Interviewer: A phenylalanine lies exposed on a helix of the target, the PTS lactose/cellobiose transporter subunit IIA from Lentilactobacillus, and a 94-residue minibinder is modelled against it.

The target sequence is: MKDAELNQISMTMLSQAGKAKKNIQEALVVMEQSEADADRVAEYLGNAHEALVEAHKAQNRAIKHSDTLTYSLLFTHAQDTLMNTEEGLFLVQHFIKIINNKLK

The starting binder is: MTIKELVVFFAKLYAKAYADNPRFQEIMKNPENMTAEDLEYLLDVIAEQAETPEGREALLRVIEAIENGEIDVDSENADAQLAAVLKEAGIPLN

Predicted starting complex, target first:
Amino acid sequence: MKDAELNQISMTMLSQAGKAKKNIQEALVVMEQSEADADRVAEYLGNAHEALVEAHKAQNRAIKHSDTLTYSLLFTHAQDTLMNTEEGLFLVQHFIKIINNKLK
Amino acid sequence: MTIKELVVFFAKLYAKAYADNPRFQEIMKNPENMTAEDLEYLLDVIAEQAETPEGREALLRVIEAIENGEIDVDSENADAQLAAVLKEAGIPLN
């Protein structure tokens, strides 16, 4: 796998991770409203999940060729960004569970 | 309990790691003044720490403790309950 293909994979990962992060942010904005709309929160988090699925598909293309994969700071940054975004989604999902249980 | 209050509570798990960080300290001193950007910052802090085995162990233990009633996040005793749970689990606050 050569520089141009790895750069495109890395940019796809970053773009999809950025889309996921934006949707997580929008879910948080909705959650701060006094009458938070649970359907809107779920929609934003669903969009974030779908974006992360696309980012992982791109990452898997690079990993499939790992024996020929050249070192790339861009790809390393993309992998780190993707991991951080996944942890962010995980956290928000658990915080929603905690908040919902306290409203019972 | 609001999402802001919950994020602030979880950020306490990692307060020692950020003891010298002015932005972290200012947010934690005045959480009612937290902007949306500050909330994102605290979430990034928690997420980054949870990428480590030790940070993730602490996070998961606290989530479990809240879910099973060992910690009541709405109680004035929530901070003491947090410390007790981590001490019993052998997880140092870092």
């Amino acid at each position: 796998m050569k520089d141009a293909e790895l750069n495109q994979i890395s940019m796809t990962m970053l773009s999809q991770a950025g889309k996921a992060k934006k949707n997580i942010q929008e879910a948080l904005v909705v959650m701060e409203q006094s009458e938070a709309d649970a359907d809107r929160v779920a929609e934003y988090l669903g969009n974030a999940h779908e974006a992360l699925v696309e980012a992982h598909k791109a990452q898997n293309r690079a990993i499939k060729h790992s024996d020929t994969l050249t070192y790339s700071l861009l790809f390393t940054h993309a992998q780190d960004t993707l991991m951080n975004t996944e942890e962010g989604l995980f956290l928000v999902q658990h915080f929603i569970k905690i908040i919902n249980n306290k409203l019972k | 309990m609001t999402i802001k209050e919950l994020v602030v509570f979880f950020a306490k798990l990692y307060a020692k790691a950020y003891a010298d960080n002015p932005r972290f300290q200012e947010i934690m001193k005045n959480p009612e003044n937290m902007t949306a950007e500050d909330l994102e910052y605290l979430l990034d802090v928690i997420a980054e720490q949870a990428e480590t085995p030790e940070g993730r162990e602490a996070l998961l233990r606290v989530i479990e403790a809240i879910e099973n009633g060992e910690i009541d996040v709405d109680s004035e005793n929530a901070d003491a309950q947090l410390a007790a749970v981590l001490k019993e689990a052998g997880i140092p606050l870092n």

What surrounds that phenylalanine?

Designer: It is the target's F95, in a nonpolar patch with L28, L91, I98 and I99, bordered by polar K21, Q25, E32 and E87. The binder covers this site with helices 1, 3 and 4. Every structure and outcome here comes from computation, not measurement.

Interviewer: Each round alters the binder and is compared with the best design so far. What does E to M at position 40 do?

Designer: E40, in helix 3, hydrogen bonds to the target's Q25 and rests against it. The variant ranks better and is carried forward. M40 gives up the hydrogen bond but lies across target I24, Q25 and L28, so a flexible nonpolar chain probably suits the patch's edge better than a charge.

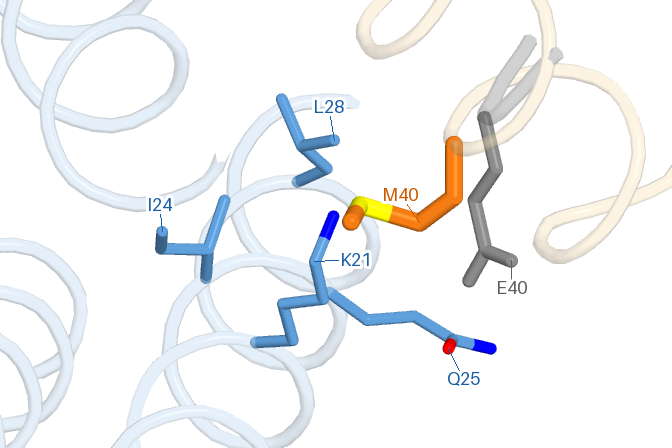
E to M at position 40 beside target K21, I24, Q25 and L28, with the old side chain gray, the new one orange and target residues blue. Only one of the repeated predictions is pictured each time, with dashes for its possible hydrogen bonds; some don't hold up in repeat predictions, and the text doesn't count them.

Interviewer: And L to R at position 43, one turn along?

Designer: L43 now sits against the target's G88, L91 and V92. With arginine the design ranks far worse. R43 reaches only target L28, and the salt bridge from binder D44 to target K21 disappears. A charge is probably hard to accommodate on this nonpolar surface.

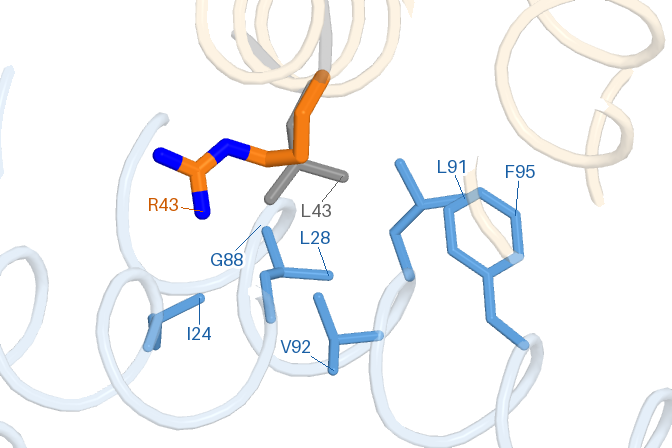
L to R at position 43, with target I24, L28, G88, L91, V92 and F95.

Interviewer: What about L to T at position 60?

Designer: L60, in helix 4, leans on the target's F90. The ranking is essentially unchanged, so leucine stays. T60 makes no lasting contact with the target, which suggests that this bit of packing contributes little.

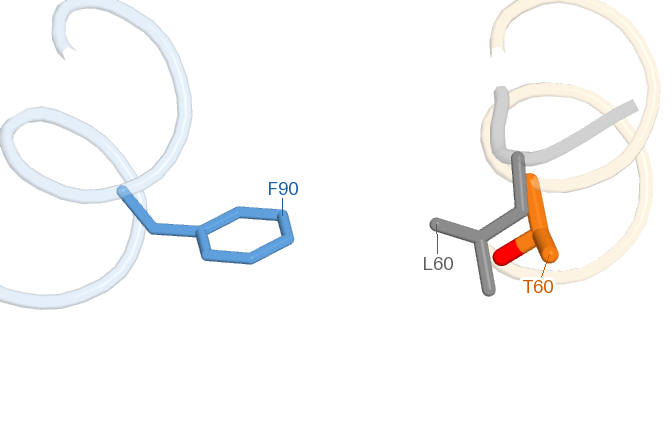
L to T at position 60, with target F90.

Interviewer: How does L to Y at position 43 fare?

Designer: It replaces the leucine on target G88, L91 and V92, and the design is predicted to bind more weakly. Y43 keeps those partners, adds I24 and L28, and hydrogen bonds to the G88 backbone, while binder L39, M40 and A47 lose some packing. Either the ring's bulk or the cost of burying its hydroxyl could be responsible.

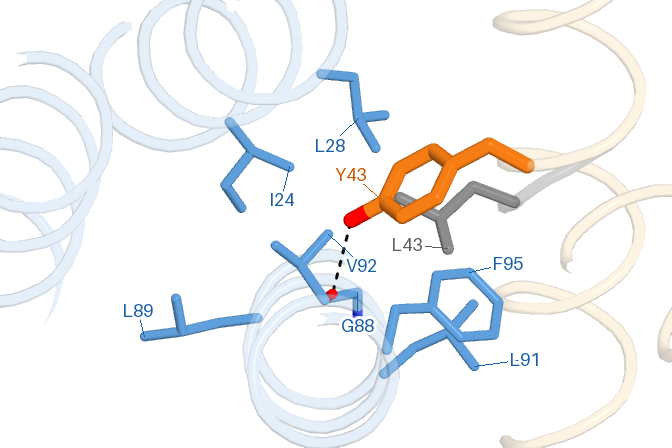
L to Y at position 43, with target I24, L28, G88, L89, L91, V92 and F95.

Interviewer: And L to F at position 43?

Designer: Starting from the same leucine contacts, this ranks about level and is not kept. F43 spreads over target I24, L28, G88, L91, V92 and F95, while binder L39 and M40 again lose contacts. A ring evidently fits, which points to the hydroxyl as tyrosine's likely drawback.

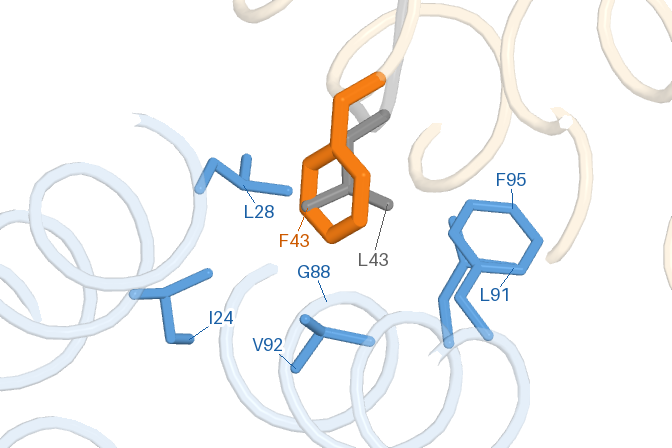
L to F at position 43, with target I24, L28, G88, L91, V92 and F95.

Interviewer: In helix 1, what comes of I to L at position 3?

Designer: I3 nestles among the target's L28, M31, E32, F95 and I99. Leucine ranks worse. It holds M31, F95 and I99 but misses L28 and E32. The two side chains are isomers, so isoleucine's branching near the backbone seems to match this spot better.

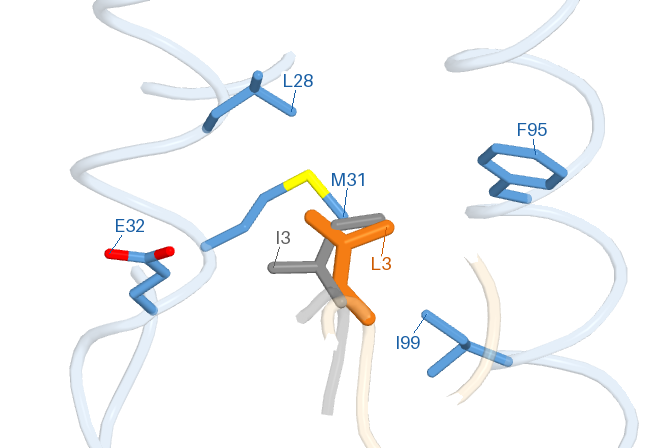
I to L at position 3, with target L28, M31, E32, F95 and I99.

Interviewer: And F to P at position 10?

Designer: F10 lies against target F95 and I98. Predicted binding is weaker with proline, which only grazes F95. Binder L59 also comes away from target L91. Proline offers less surface and lacks the backbone hydrogen a helix needs, so both packing and helix shape may suffer.

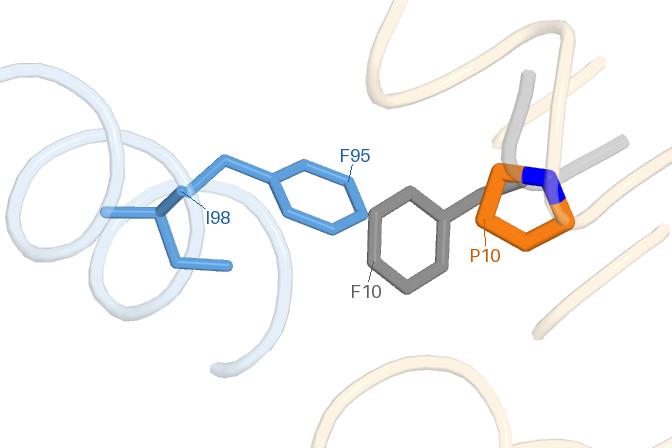
F to P at position 10, with target F95 and I98.

Interviewer: What does V to I at position 7 give?

Designer: V7 touches the target's F95. This design ranks better and becomes the best design so far. I7 retains F95 and also reaches target L28. The added carbon probably fills a gap while preserving valine's branched shape.

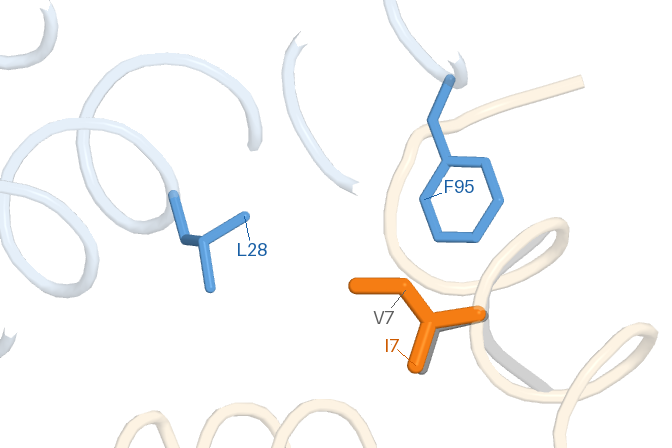
V to I at position 7, with target L28 and F95.

Interviewer: How about L to M at position 39?

Designer: L39, in helix 3, meets target L28. Predicted binding hardly changes, and the substitution is not adopted. M39 touches both L28 and E32, and binder K4 forms a salt bridge with that same E32. These extra contacts bring no evident gain.

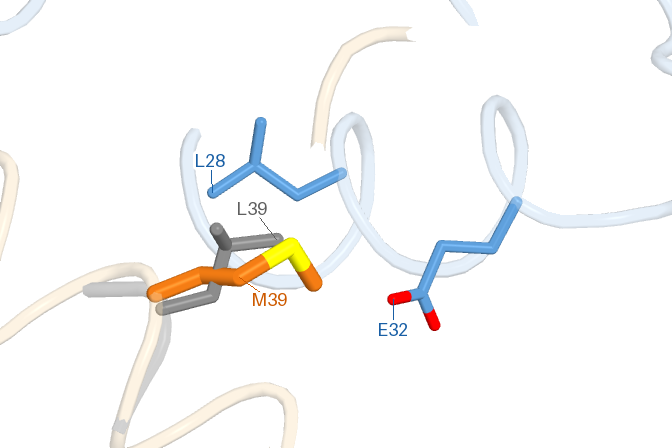
L to M at position 39, with target L28 and E32.

Interviewer: What happens with L to A at position 6, R to M at position 56 and D to A at position 74 together?

Designer: L6 covers target F95, I98 and I99, R56 in helix 4 forms a salt bridge with target E87, and the loop residue D74 just brushes target K102. The combination ranks far worse. No reliable bound arrangement emerges, so new contacts cannot be described. Losing both nonpolar packing and a charge pair is a plausible cause, but no single substitution can be blamed.

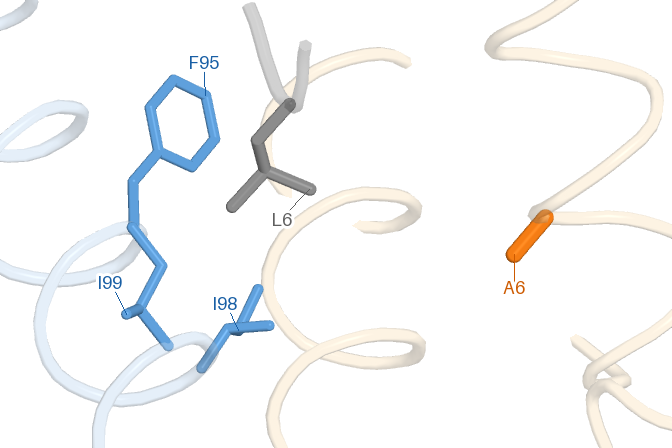
L to A at position 6, laid onto the earlier design's pose, with target F95, I98 and I99.

Interviewer: And A to T at position 36, L to V at position 43 and D to E at position 74?

Designer: A36, in helix 3, skims target Q25 and V29, L43 sits on G88, L91 and V92, and D74 skims K102. The set ranks much the same and is left behind. T36 settles against Q25, V43 keeps only V92, and E74 remains at the margin of K102. A smaller nonpolar residue at 43 looks tolerable, though the other changes could mask a cost.

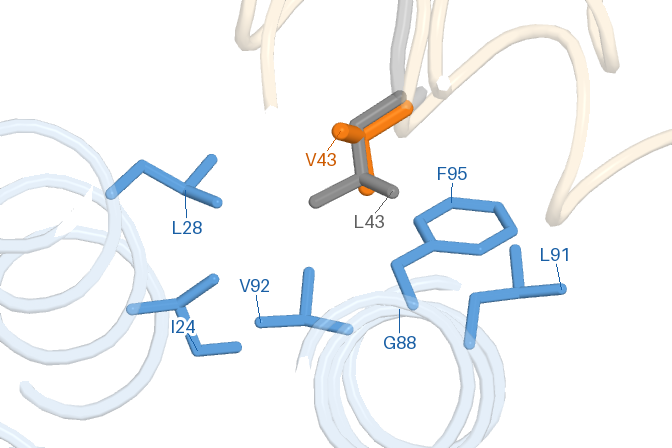
L to V at position 43, with target I24, L28, G88, L91, V92 and F95.

Interviewer: What of E to D at position 37, L to M at position 39 and V to G at position 62?

Designer: E37, in helix 3, scarcely reaches target Q25, L39 rests on L28, and V62, in helix 4, has no stable target contact. Together the substitutions are predicted to bind more tightly, and all are carried forward. D37 hydrogen bonds to Q25, M39 adds E32, and G62 stays clear of the target. Binder K4 again pairs with E32. Since M39 alone made little difference, the shorter acid's hydrogen bond is a tempting explanation, but an indirect effect of G62 or of the combination is also possible.

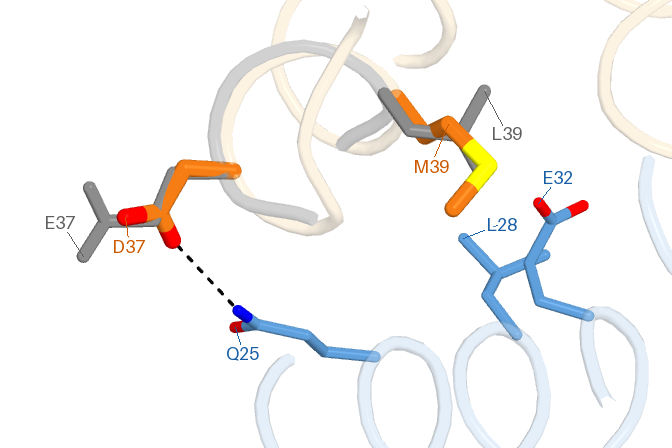
L to M at position 39 and E to D at position 37, with target Q25, L28 and E32.

Interviewer: On this new background, how does L to Y at position 43 do?

Designer: Here L43 contacts target L91 and V92. Tyrosine ranks far worse. It makes the same contacts as before, including the hydrogen bond to the G88 backbone, while binder A36 and D37 lose target Q25 and M40 loses I24. Accommodating the hydroxyl may shift this stretch of helix 3.

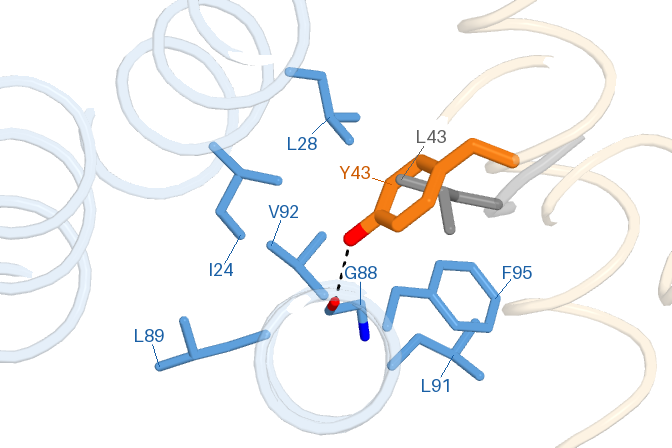
L to Y at position 43, with target I24, L28, G88, L89, L91, V92 and F95.

Interviewer: And L to W at position 6, A to S at position 47 and R to Y at position 56?

Designer: L6 covers target F95, I98 and I99, A47 in helix 3 touches N84 and E87, and R56 pairs with E87. Predicted binding is far weaker. W6 keeps leucine's partners, S47 stays on E87 and hydrogen bonds to the G88 backbone, and Y56 has no persistent target contact. The missing salt bridge is a suspect, though tryptophan's bulk or serine's polarity could also matter.

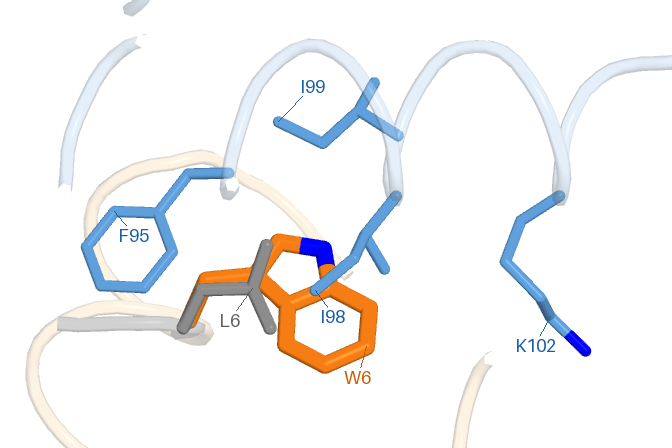
L to W at position 6, with target F95, I98, I99 and K102.

Interviewer: What about A to Q at position 36?

Designer: A36 now rests against the target's Q25. Glutamine ranks worse. It touches target V29 instead and hydrogen bonds to E32, while binder M40 loses target L28. The longer chain may trade close packing for an exposed hydrogen bond of little value.

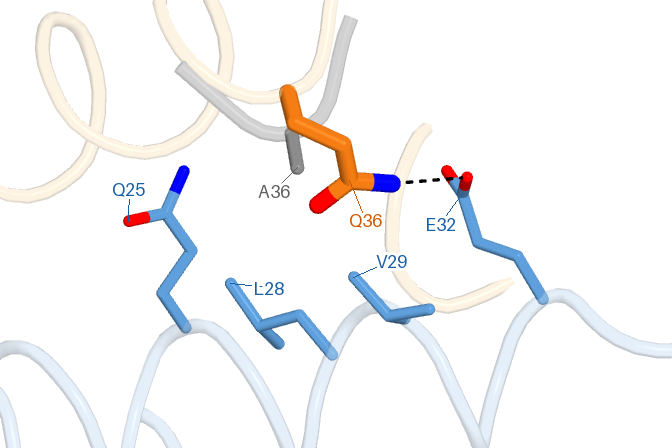
A to Q at position 36, with target Q25, L28, V29 and E32.

Interviewer: And K to L at position 4?

Designer: K4, in helix 1, lies along target E32 and forms a salt bridge with it. The variant is predicted to bind more weakly. L4 still touches E32 and hydrogen bonds to it through the binder's backbone, but the charge pair is gone, as is the contact of binder M40 with target L28. A positive side chain probably suits this acidic neighbor better.

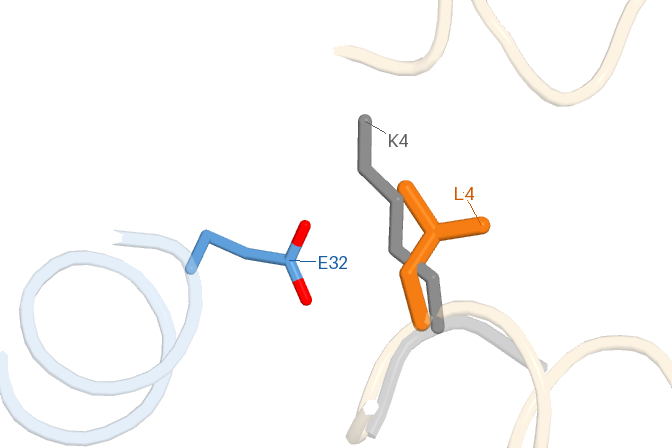
K to L at position 4, with target E32.

Interviewer: What follows from F to L at position 10, D to P at position 44 and R to K at position 56?

Designer: F10 touches target F95, while D44 and R56 form salt bridges with target K21 and E87, respectively. This variant ranks far worse. L10 still meets F95, but neither P44 nor K56 holds on to the target. The lost salt bridges and a proline inside helix 3 are likely costs, though they cannot be separated.

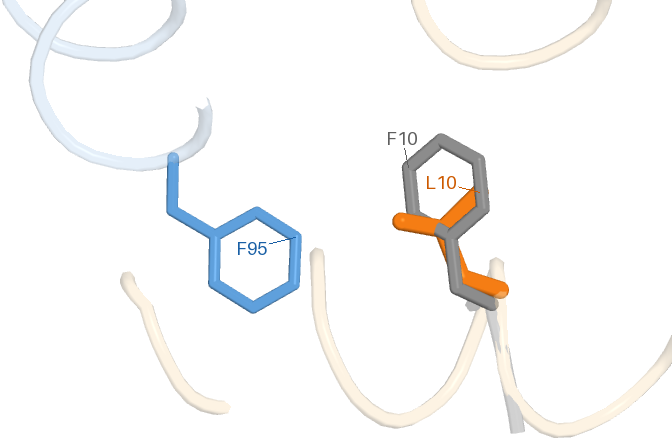
F to L at position 10, with target F95.

Interviewer: Which design is best overall?

Designer: The one carrying I7, D37, M39, M40 and G62. It ranks far better than the start, and its interface is predicted with confidence, although I7 no longer reaches target L28 in that model.

Its sequence is: MTIKELIVFFAKLYAKAYADNPRFQEIMKNPENMTADDMMYLLDVIAEQAETPEGREALLRGIEAIENGEIDVDSENADAQLAAVLKEAGIPLN

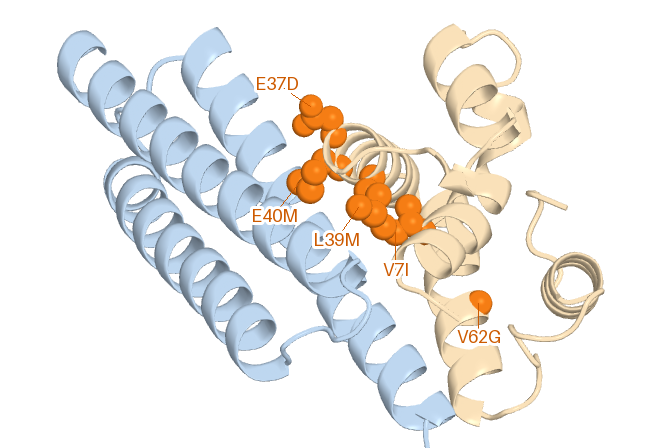
The whole final complex, with the target pale blue, the binder pale orange and side chains that differ from the start as orange spheres.

Interviewer: So what does this target want from a binder?

Designer: The predictions favor nonpolar cover around the target's F95, supplied by binder I3, L6, I7 and F10, with isoleucine preferred over leucine at 3 and over valine at 7. In helix 3 they favor methionine at 40, across target I24, Q25 and L28, and a nonpolar residue such as leucine or phenylalanine at 43, over target L91 and V92. Position 60 appears forgiving.

Around the rim, they favor binder K4 opposite target E32, D44 opposite K21 and R56 opposite E87, with D37 hydrogen bonding to Q25. Of these, only K4 is changed on its own. Every design lacking R56 ranks far worse, but each carries other substitutions too.

They disfavor arginine or tyrosine at 43, glutamine at 36 and proline in the contacting helices. Extra contacts alone do not earn a better ranking, particularly when they bring a polar group into the nonpolar patch.